Side-chain swaps in a nanobody against a bacterial acylphosphatase

The site on this acylphosphatase from Gammaproteobacteria posed a problem of mixed chemistry. Its helices presented aliphatic side chains and a tryptophan among charged and polar groups, beside a loop with exposed backbone. A binder had to cover the nonpolar surface while compensating nearby polar groups for the water they lost.

Target sequence: MFLTVLKSRKIVVSGKVQGVYYRASTREVARQLGLTGWVKNMSNGDVEAITCGESADLDALQKWMQTGPDGASVTALQASEVEMQAFSDFSIIR

Starting nanobody (VHH): QVQLQESGGGLVQPGGSLRLSCAASGTSSKLVYAGWYRQAPGKERELVASIQVGRKPKYAESVEGRFTISRDNVKNTLYLQMNSLKPEDTAMYYCRDELRDSWGQGTQVTVSS

Co-folded model of the target and the binder:
């Protein structure tokens, strides 16, 4: 039996990350990794996500988010651990 | 931690086909960005094909049109269908989880008459 520890992480990416399917792709990767949370476009052009899951899966999502889907160009990524937040799914917020 | 196990290698004649499998196991082991690499004796390990959610598969020029990478999300298994095999394809083939930087132990493919 392995202990499962859930954590929540805030990830903000900058660059050419809006209008390039970034949020939709992020949701798909997160769902396949078993992560919950949300992703949204920010008014300054960044994309923000709050994600919940096991640390290894959060690391995997974060690494994917450094490159993103075809057409995206990530110039910066900021990540921080945040207060644990529970979610039922992984959604796109407008 | 993900563990990767390749299978499906063997000895085959030129023009033949093989299907390699890479089974992933362990906690948090879902393959969302993974690839096949190969290493022939005396050469450096090279990317053969990779697959990633949100992007088209990529192939080395030397295998384009002959090899097909695919993924089974339910079985958490990565595949490489290798057709029209040539002696130059002889190598140890490795599966890699690109996001976790984890490698399998490899499966040998030998193409000879």
């Amino acid at each position: 039996m392995f202990l499962t520890v859930l954590k929540s992480r805030k990830i903000v990416v900058s660059g050419k990350v809006q209008g390039v399917y970034y949020r939709a792709s992020t949701r798909e990767v997160a769902r396949q990794l078993g992560l919950t949370g949300w992703v949204k476009n920010m008014s300054n052009g960044d994309v923000e996500a709050i994600t919940c899951g096991e640390s290894a899966d959060l690391d995997a999502l974060q690494k994917w988010m450094q490159t993103g889907p075809d057409g995206a160009s990530v110039t910066a990524l900021q990540a921080s651990e945040v207060e644990m937040q529970a979610f039922s799914d992984f959604s796109i917020i407008r | 931690q993900v563990q990767l196990q390749e299978s499906g290698g063997g000895l085959v004649q030129p023009g033949g086909s093989l299907r390699l499998s890479c089974a992933a196991s362990g906690t948090s082991s879902k393959l969302v960005y993974a690839g096949w690499y190969r290493q022939a004796p005396g050469k450096e390990r090279e990317l053969v094909a990779s697959i990633q959610v949100g992007r088209k598969p990529k192939y080395a020029e030397s295998v384009e049109g002959r090899f097909t990478i695919s993924r089974d999300n339910v079985k958490n298994t990565l595949y490489l269908q290798m057709n029209s095999l040539k002696p130059e394809d002889t190598a140890m083939y490795y599966c890699r989880d690109e996001l976790r930087d984890s490698w399998g132990q490899g499966t040998q493919v030998t193409v000879s008459s």

All structures and binding changes described here were predicted by computation, not observed in experiments. Residues are numbered sequentially along each chain rather than by an antibody scheme. Swaps always refer to the binder, and each variant was built from and compared with the best design up to that point, called the working design.

Initially, S28 in the binder's CDR1 hydrogen-bonded to target E54 and D57, while binder K30 and V32 covered target Q32 and L33 between them. In CDR2, Q52 and V53 engaged target W64, V53 also lay against target E28 and V29, and R55 held the target's G68–D70 loop. In CDR3, the E98 backbone bonded to target K63, L99 rested on target A60, K63 and W64, and R100 paired with target D57.

1. S28→Y + Q52→V + R55→T ranked far worse than the starting design. The model could not place this variant reliably. All three original side chains had donated or accepted hydrogen bonds, and R55 had also formed a salt bridge with target D70, so lost polar pairing was a plausible cause.

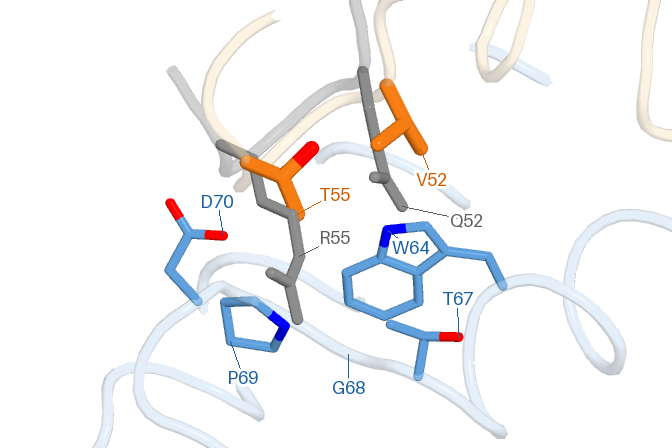
R55→T and Q52→V near target W64 and T67–D70, with old side chains in gray, new ones in orange and target residues in blue. Here and below, any dashes link polar atoms that lie close in one sampled model; the text follows the consensus of the predictions, so the two can differ.

2. S28→Y + K30→Y + L99→M underperformed badly in silico, and no dependable complex emerged. Two bulky rings in CDR1 may have fitted poorly near target Q32 and D57, but their effect could not be separated from that of replacing the leucine beside target W64.

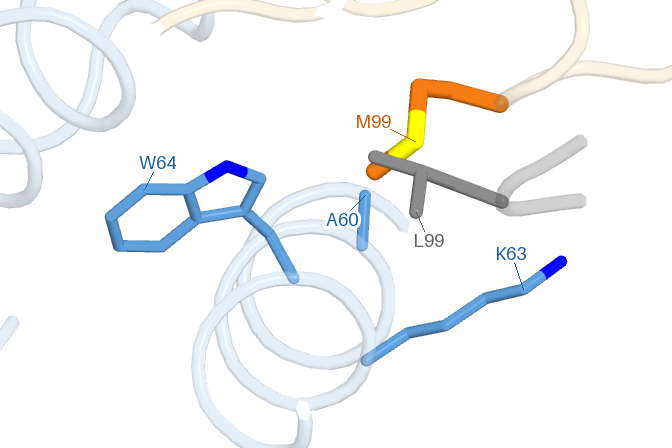
L99→M beside target A60, K63 and W64.

3. S28→L + L99→P + R100→S was much less likely to bind, by the model, which left its position uncertain. The swaps removed both the hydroxyl and the positive charge that had engaged target D57. Proline may also have distorted the CDR3 backbone.

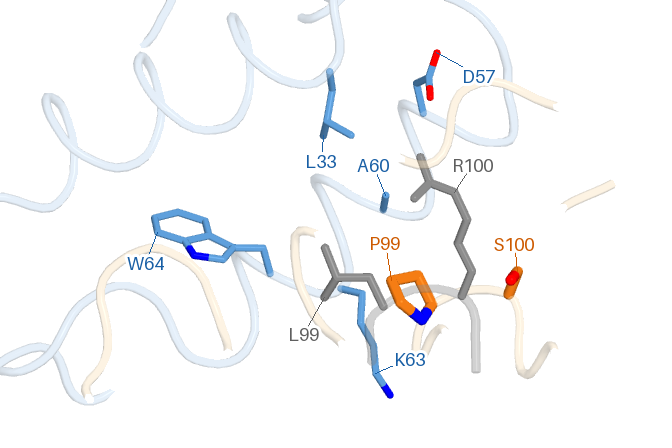
L99→P and R100→S with target L33, D57, A60, K63 and W64.

4. S28→T + K30→R + V53→L scored about level with the working design and was not kept. T28 lost the serine's hydrogen bonds, whereas R30 stayed against target Q32 and added a backbone bond to it. L53 still covered target E28 and V29 but lacked the backbone bond to target W64. Gains and losses may have cancelled.

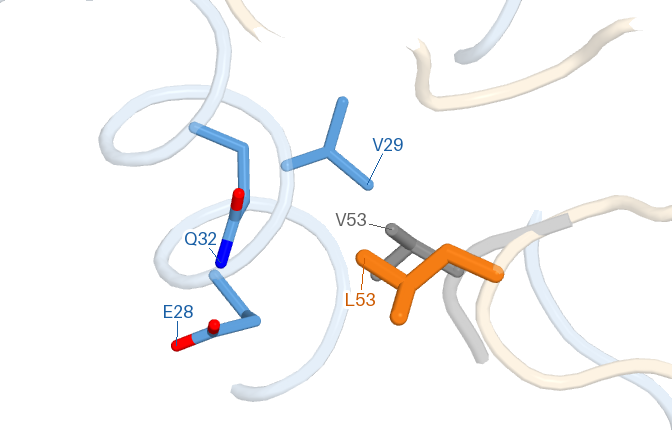
V53→L beside target E28, V29 and Q32.

5. K30→R + V53→L ranked worse. Both residues kept their packing partners, and binder G54 gained a backbone bond to target D70, but the hydrogen bonds from binder positions 52 and 53 to target W64 disappeared. This variant differed from the previous one only in retaining S28, suggesting that threonine had helped despite making no steady contact.

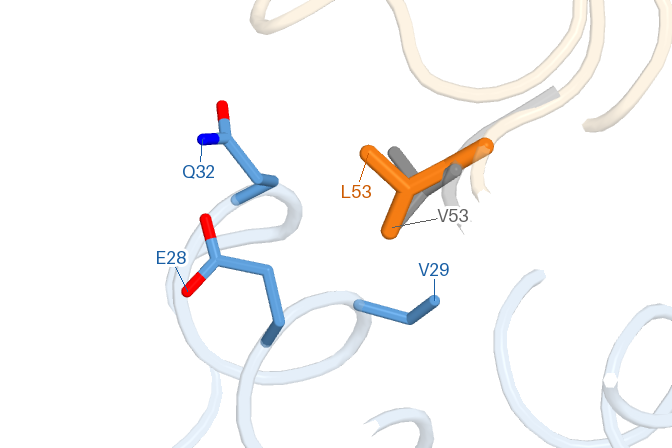
V53→L with target E28, V29 and Q32.

6. S28→D + R55→A + L99→N was expected to reduce affinity sharply. With no trustworthy arrangement to inspect, the reasons could only be inferred: aspartate would face the like charges of target E54 and D57, alanine could not pair with target D70, and asparagine would put a polar amide on a largely nonpolar patch.

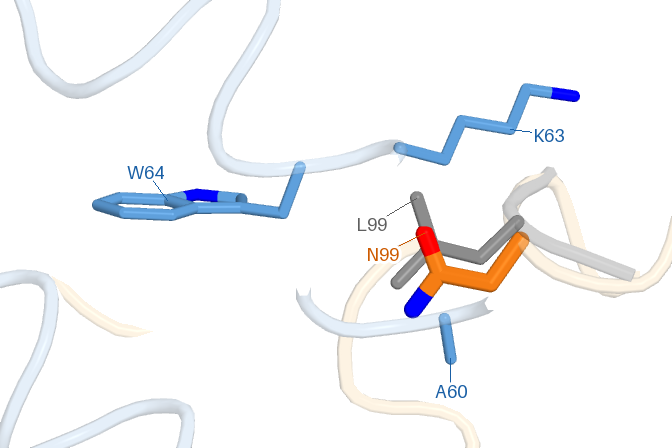
L99→N, overlaid on the earlier design's pose, near target A60, K63 and W64.

7. S28→T + G54→S outperformed the starting design in silico and became the working design. In CDR2, glycine had only grazed the target, whereas serine hydrogen-bonded to target S25. Binder position 28 gave up its bonds to target E54 and D57, and binder Q52 its bond to target W64. The new serine bond may have contributed, although variants 4 and 5 also pointed to the threonine.

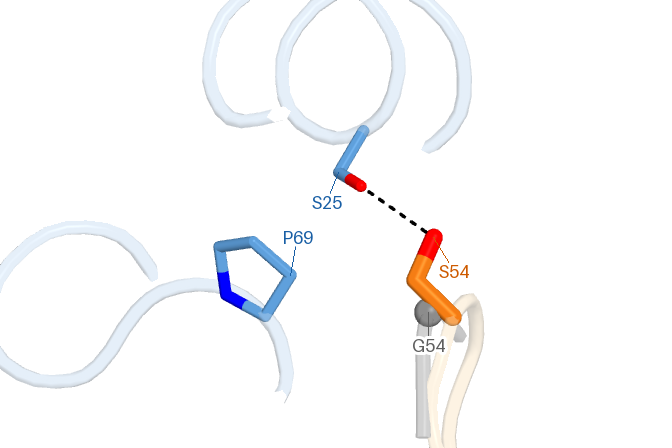
G54→S near target S25 and P69.

8. V53→I left the ranking essentially unchanged, so valine stayed. The extra methyl group extended contact from target E28 and V29 to target Q32, and neighboring CDR2 residues gained bonds to target W64 and D70. However, binder V32 and framework R71 lost their hold on target Q32, perhaps offsetting those gains.

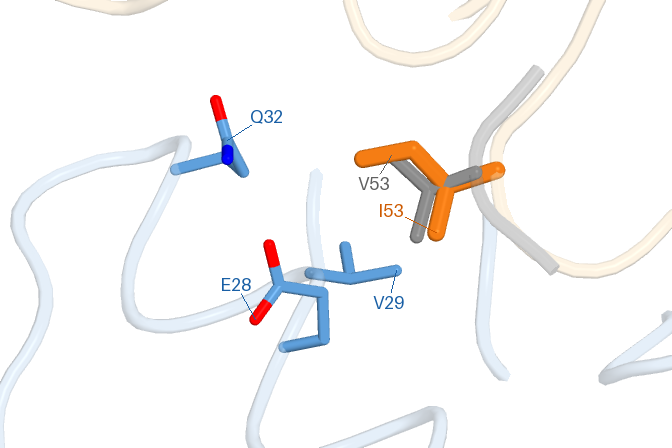
V53→I against target E28, V29 and Q32.

9. V53→L + E98→D scored far below the working design. Leucine still lay against target E28 and V29, and aspartate preserved the backbone bond to target K63. Framework R71 lost its bond to target Q32, but CDR2 gained contacts elsewhere, so the interface did not readily explain so large a drop.

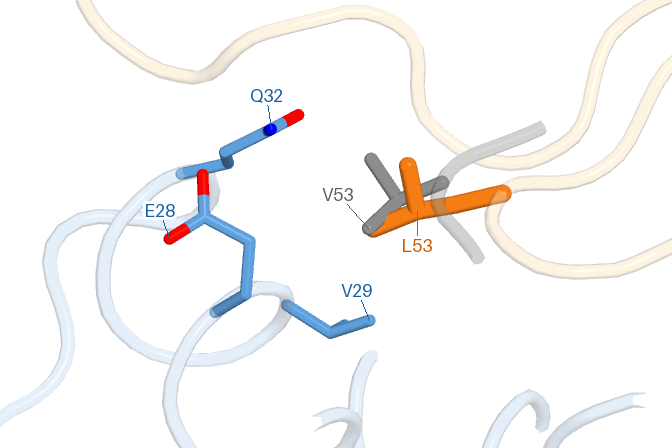
V53→L next to target E28, V29 and Q32.

10. With K30→S + R55→G + L99→Q, the design ranked far worse, and its placement became unreliable. Each CDR lost a contacting side chain: lysine at target Q32, arginine along the target's G68–D70 loop, and leucine at target A60, K63 and W64. The smaller or more polar replacements probably could not sustain these interactions.

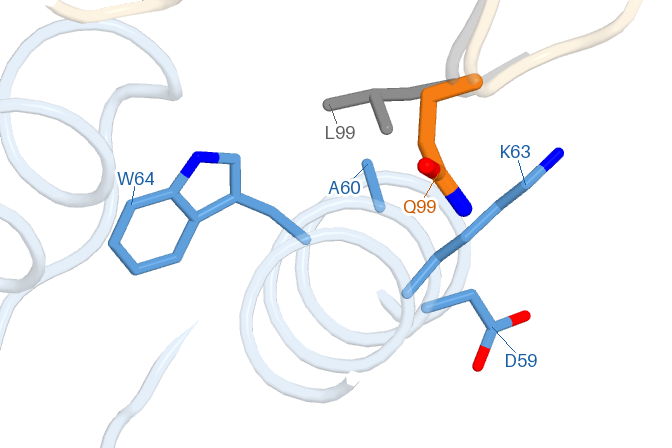
L99→Q, superimposed on the earlier design's pose, with target D59, A60, K63 and W64.

11. S29→K + V53→I + R55→I underperformed in silico. In CDR1, K29 formed salt bridges with target E54 and D57 but gave up the serine's contact with target L33. I55 still touched target P69 and D70, without arginine's salt bridge or hydrogen bonds to the loop backbone. Because V53→I alone had been neutral, the cost probably arose at binder position 29, 55 or both.

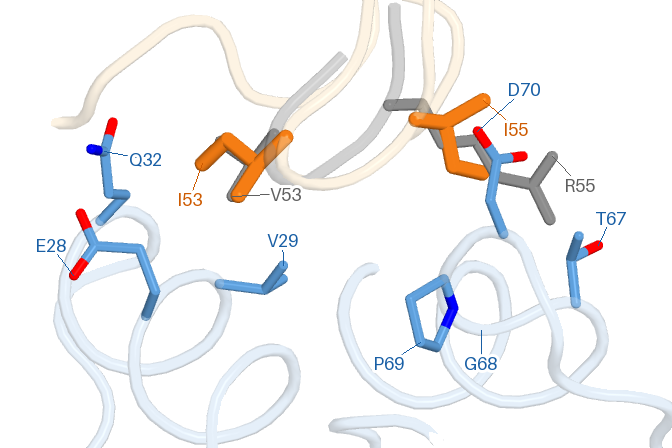
R55→I and V53→I with target E28, V29, Q32 and T67–D70.

12. S54→H + R55→L + R100→N made binding much less likely, by the model, and no convincing complex was found. The swaps removed the serine bonded to target S25 and the arginines paired with target D70 and D57. A poorer charge match to this acidic site was a reasonable explanation.

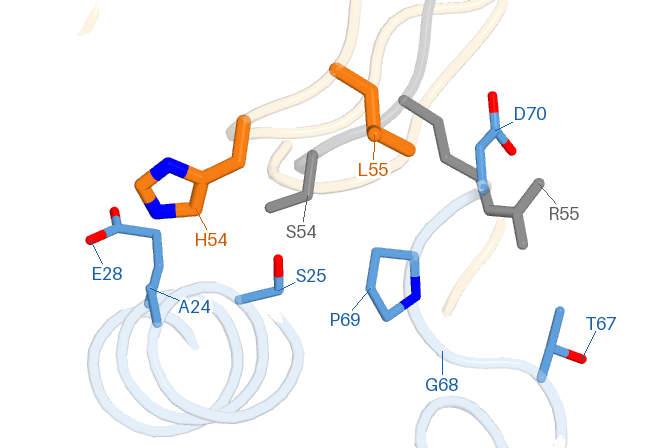
R55→L and S54→H near target A24, S25, E28 and T67–D70.

13. Q52→R alone ranked far worse. Glutamine had only brushed target W64 in the working design, and arginine found no stable partner. So small a contact change did not account for the result, though a long, charged side chain may have been hard to accommodate near the tryptophan.

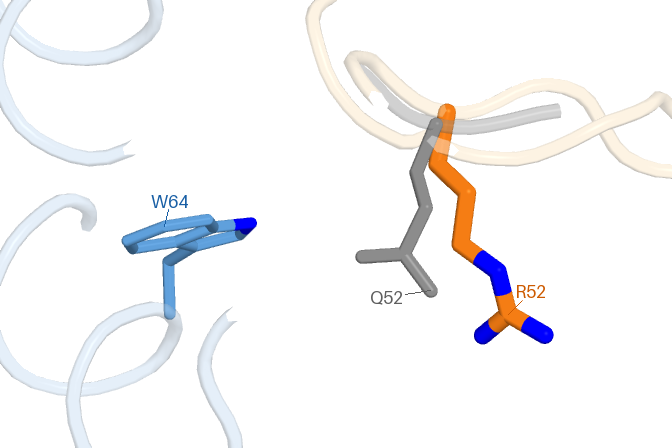
Q52→R beside target W64.

14. L99→M was expected to reduce affinity greatly. Methionine met the same target residues as leucine, A60, K63 and W64, and CDR2 even gained contacts, leaving the penalty unexplained by the interface. Its longer, more flexible chain may have fitted less well, which could also have contributed to the outcome of variant 2.

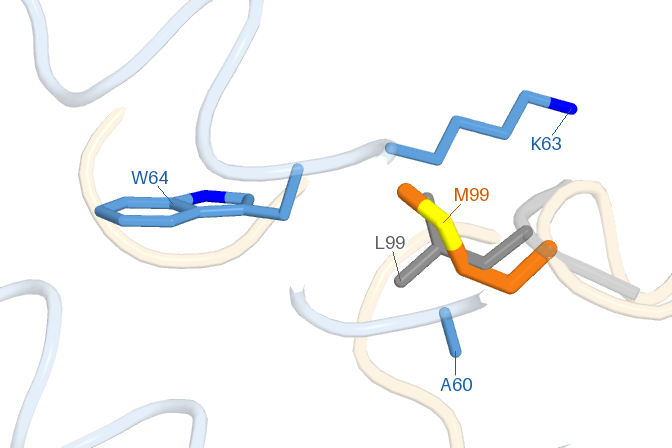
L99→M against target A60, K63 and W64.

15. T28→S + Q52→I + S54→G scored below the working design. S28 regained a bond to target D57, but binder S29 lost its contacts with target L33 and D57, and binder K30 its backbone bond to target Q32. I52 hardly reached target W64, while G54 exchanged the bond to target S25 for a backbone bond to target D70. The CDR1 losses hinted that threonine had been positioning its neighbors.

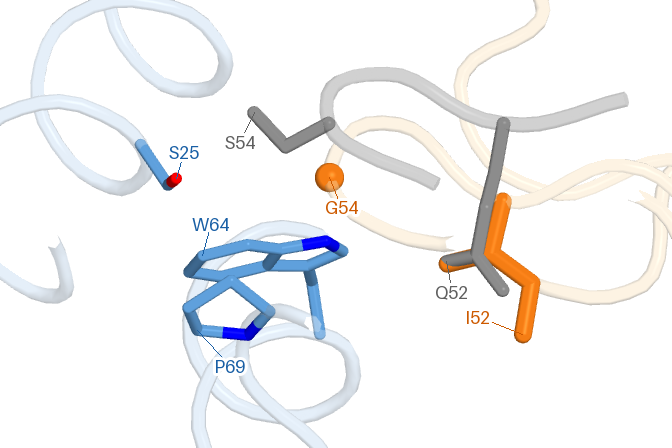
S54→G and Q52→I with target S25, W64 and P69.

16. L99→A ranked better and was carried forward. Alanine touched only target A60, giving up leucine's contacts with target K63 and W64. Binder Y33 and Q52 settled against those two residues respectively, and Q52 also hydrogen-bonded to target T67, although some contacts elsewhere were lost. A smaller CDR3 side chain apparently let the other loops seat differently against this helix.

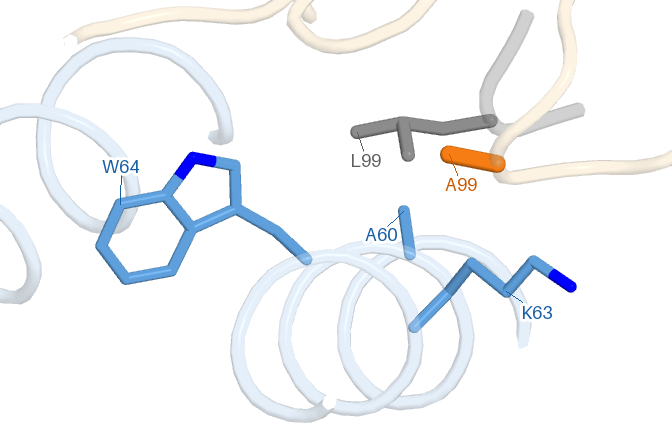
L99→A beside target A60, K63 and W64.

17. T28→S + K30→Q was less likely to bind, by the model. S28 made no lasting contact, and Q30 reproduced lysine's packing and backbone bond with target Q32, but framework N73 lost its bond to that residue. This loss, the missing threonine methyl or the reduced positive charge could each have mattered.

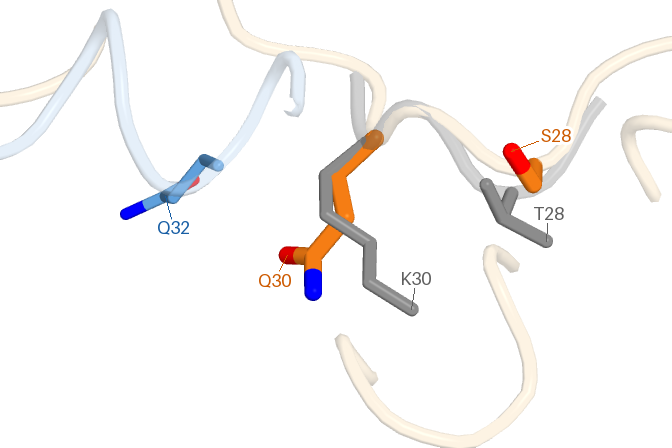
K30→Q and T28→S near target Q32.

18. S54→Q + R55→Y underperformed by a wide margin in silico, with no well-defined binding mode. Serine had fitted against target S25, P69 and D70, and arginine had spanned the target's G68–D70 loop. Glutamine may have crowded the turn, and tyrosine could not replace the salt bridge.

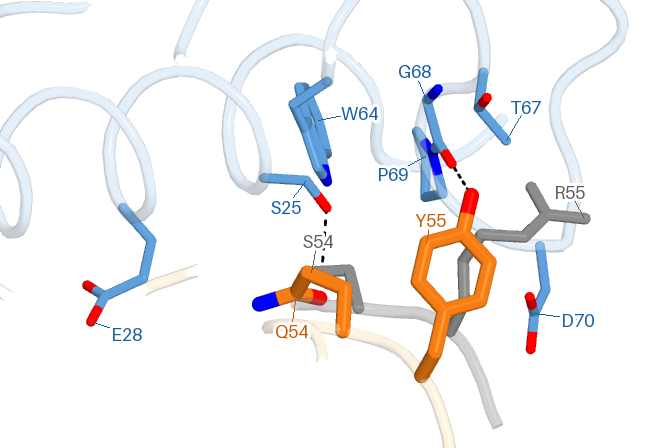
R55→Y and S54→Q with target S25, E28, W64 and T67–D70.

19. Y33→L + S54→G + E98→D was expected to enhance affinity and became the working design. Binder L33 made only glancing contact with target K63, where tyrosine had rested, while the D98 backbone bonded to that lysine. G54 lost contact with target S25 and P69 but kept its backbone bond to target D70. Binder Q52 and R55 gained bonds to the backbone of target G68 and T67, respectively, suggesting a closer CDR2 fit. No single swap could be credited, and both S54→G and E98→D had earlier appeared in poorer variants.

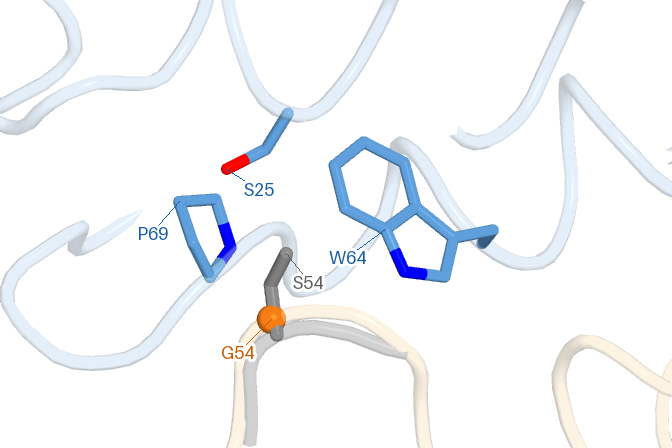
S54→G near target S25, W64 and P69.

Variant 19 was the best design overall and ranked far better than the start. Its net swaps were S28→T + Y33→L + E98→D + L99→A, with position 54 restored to glycine.

Final sequence: QVQLQESGGGLVQPGGSLRLSCAASGTTSKLVLAGWYRQAPGKERELVASIQVGRKPKYAESVEGRFTISRDNVKNTLYLQMNSLKPEDTAMYYCRDDARDSWGQGTQVTVSS

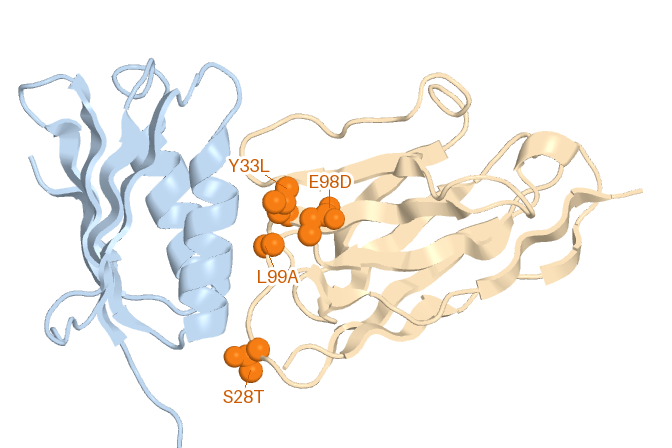
The whole final complex, with the target in pale blue, the binder in pale orange and side chains that differ from the start as orange spheres.

The predictions favored a binder that met the target's helices with compact side chains and satisfied the polar groups around them. In the confidently modelled final interface, CDR2 supplied glutamine at 52 for target W64, T67 and G68, a β-branched residue at 53 for target V29, and arginine at 55 for the loop backbone and target D70. Position 54 accepted glycine or serine. In CDR3, alanine at 99 was the only improvement made by a lone swap, and R100 paired with target D57. In CDR1, threonine at 28 seemed to help indirectly, while S29 bonded to target L33 and D57 and binder V32 covered target V29 and L33. Binder K30 and framework R71 and N73 held target Q32.

The predictions disfavored arginine at binder position 52 and methionine at 99, and leucine at 53 never appeared in an improved variant. Every variant that replaced R55 or R100 also ranked worse, although always alongside other swaps. Overall, the model favored keeping both arginines opposite the target's aspartates and keeping position 99 small, while extra contacts alone were a poor guide to predicted affinity.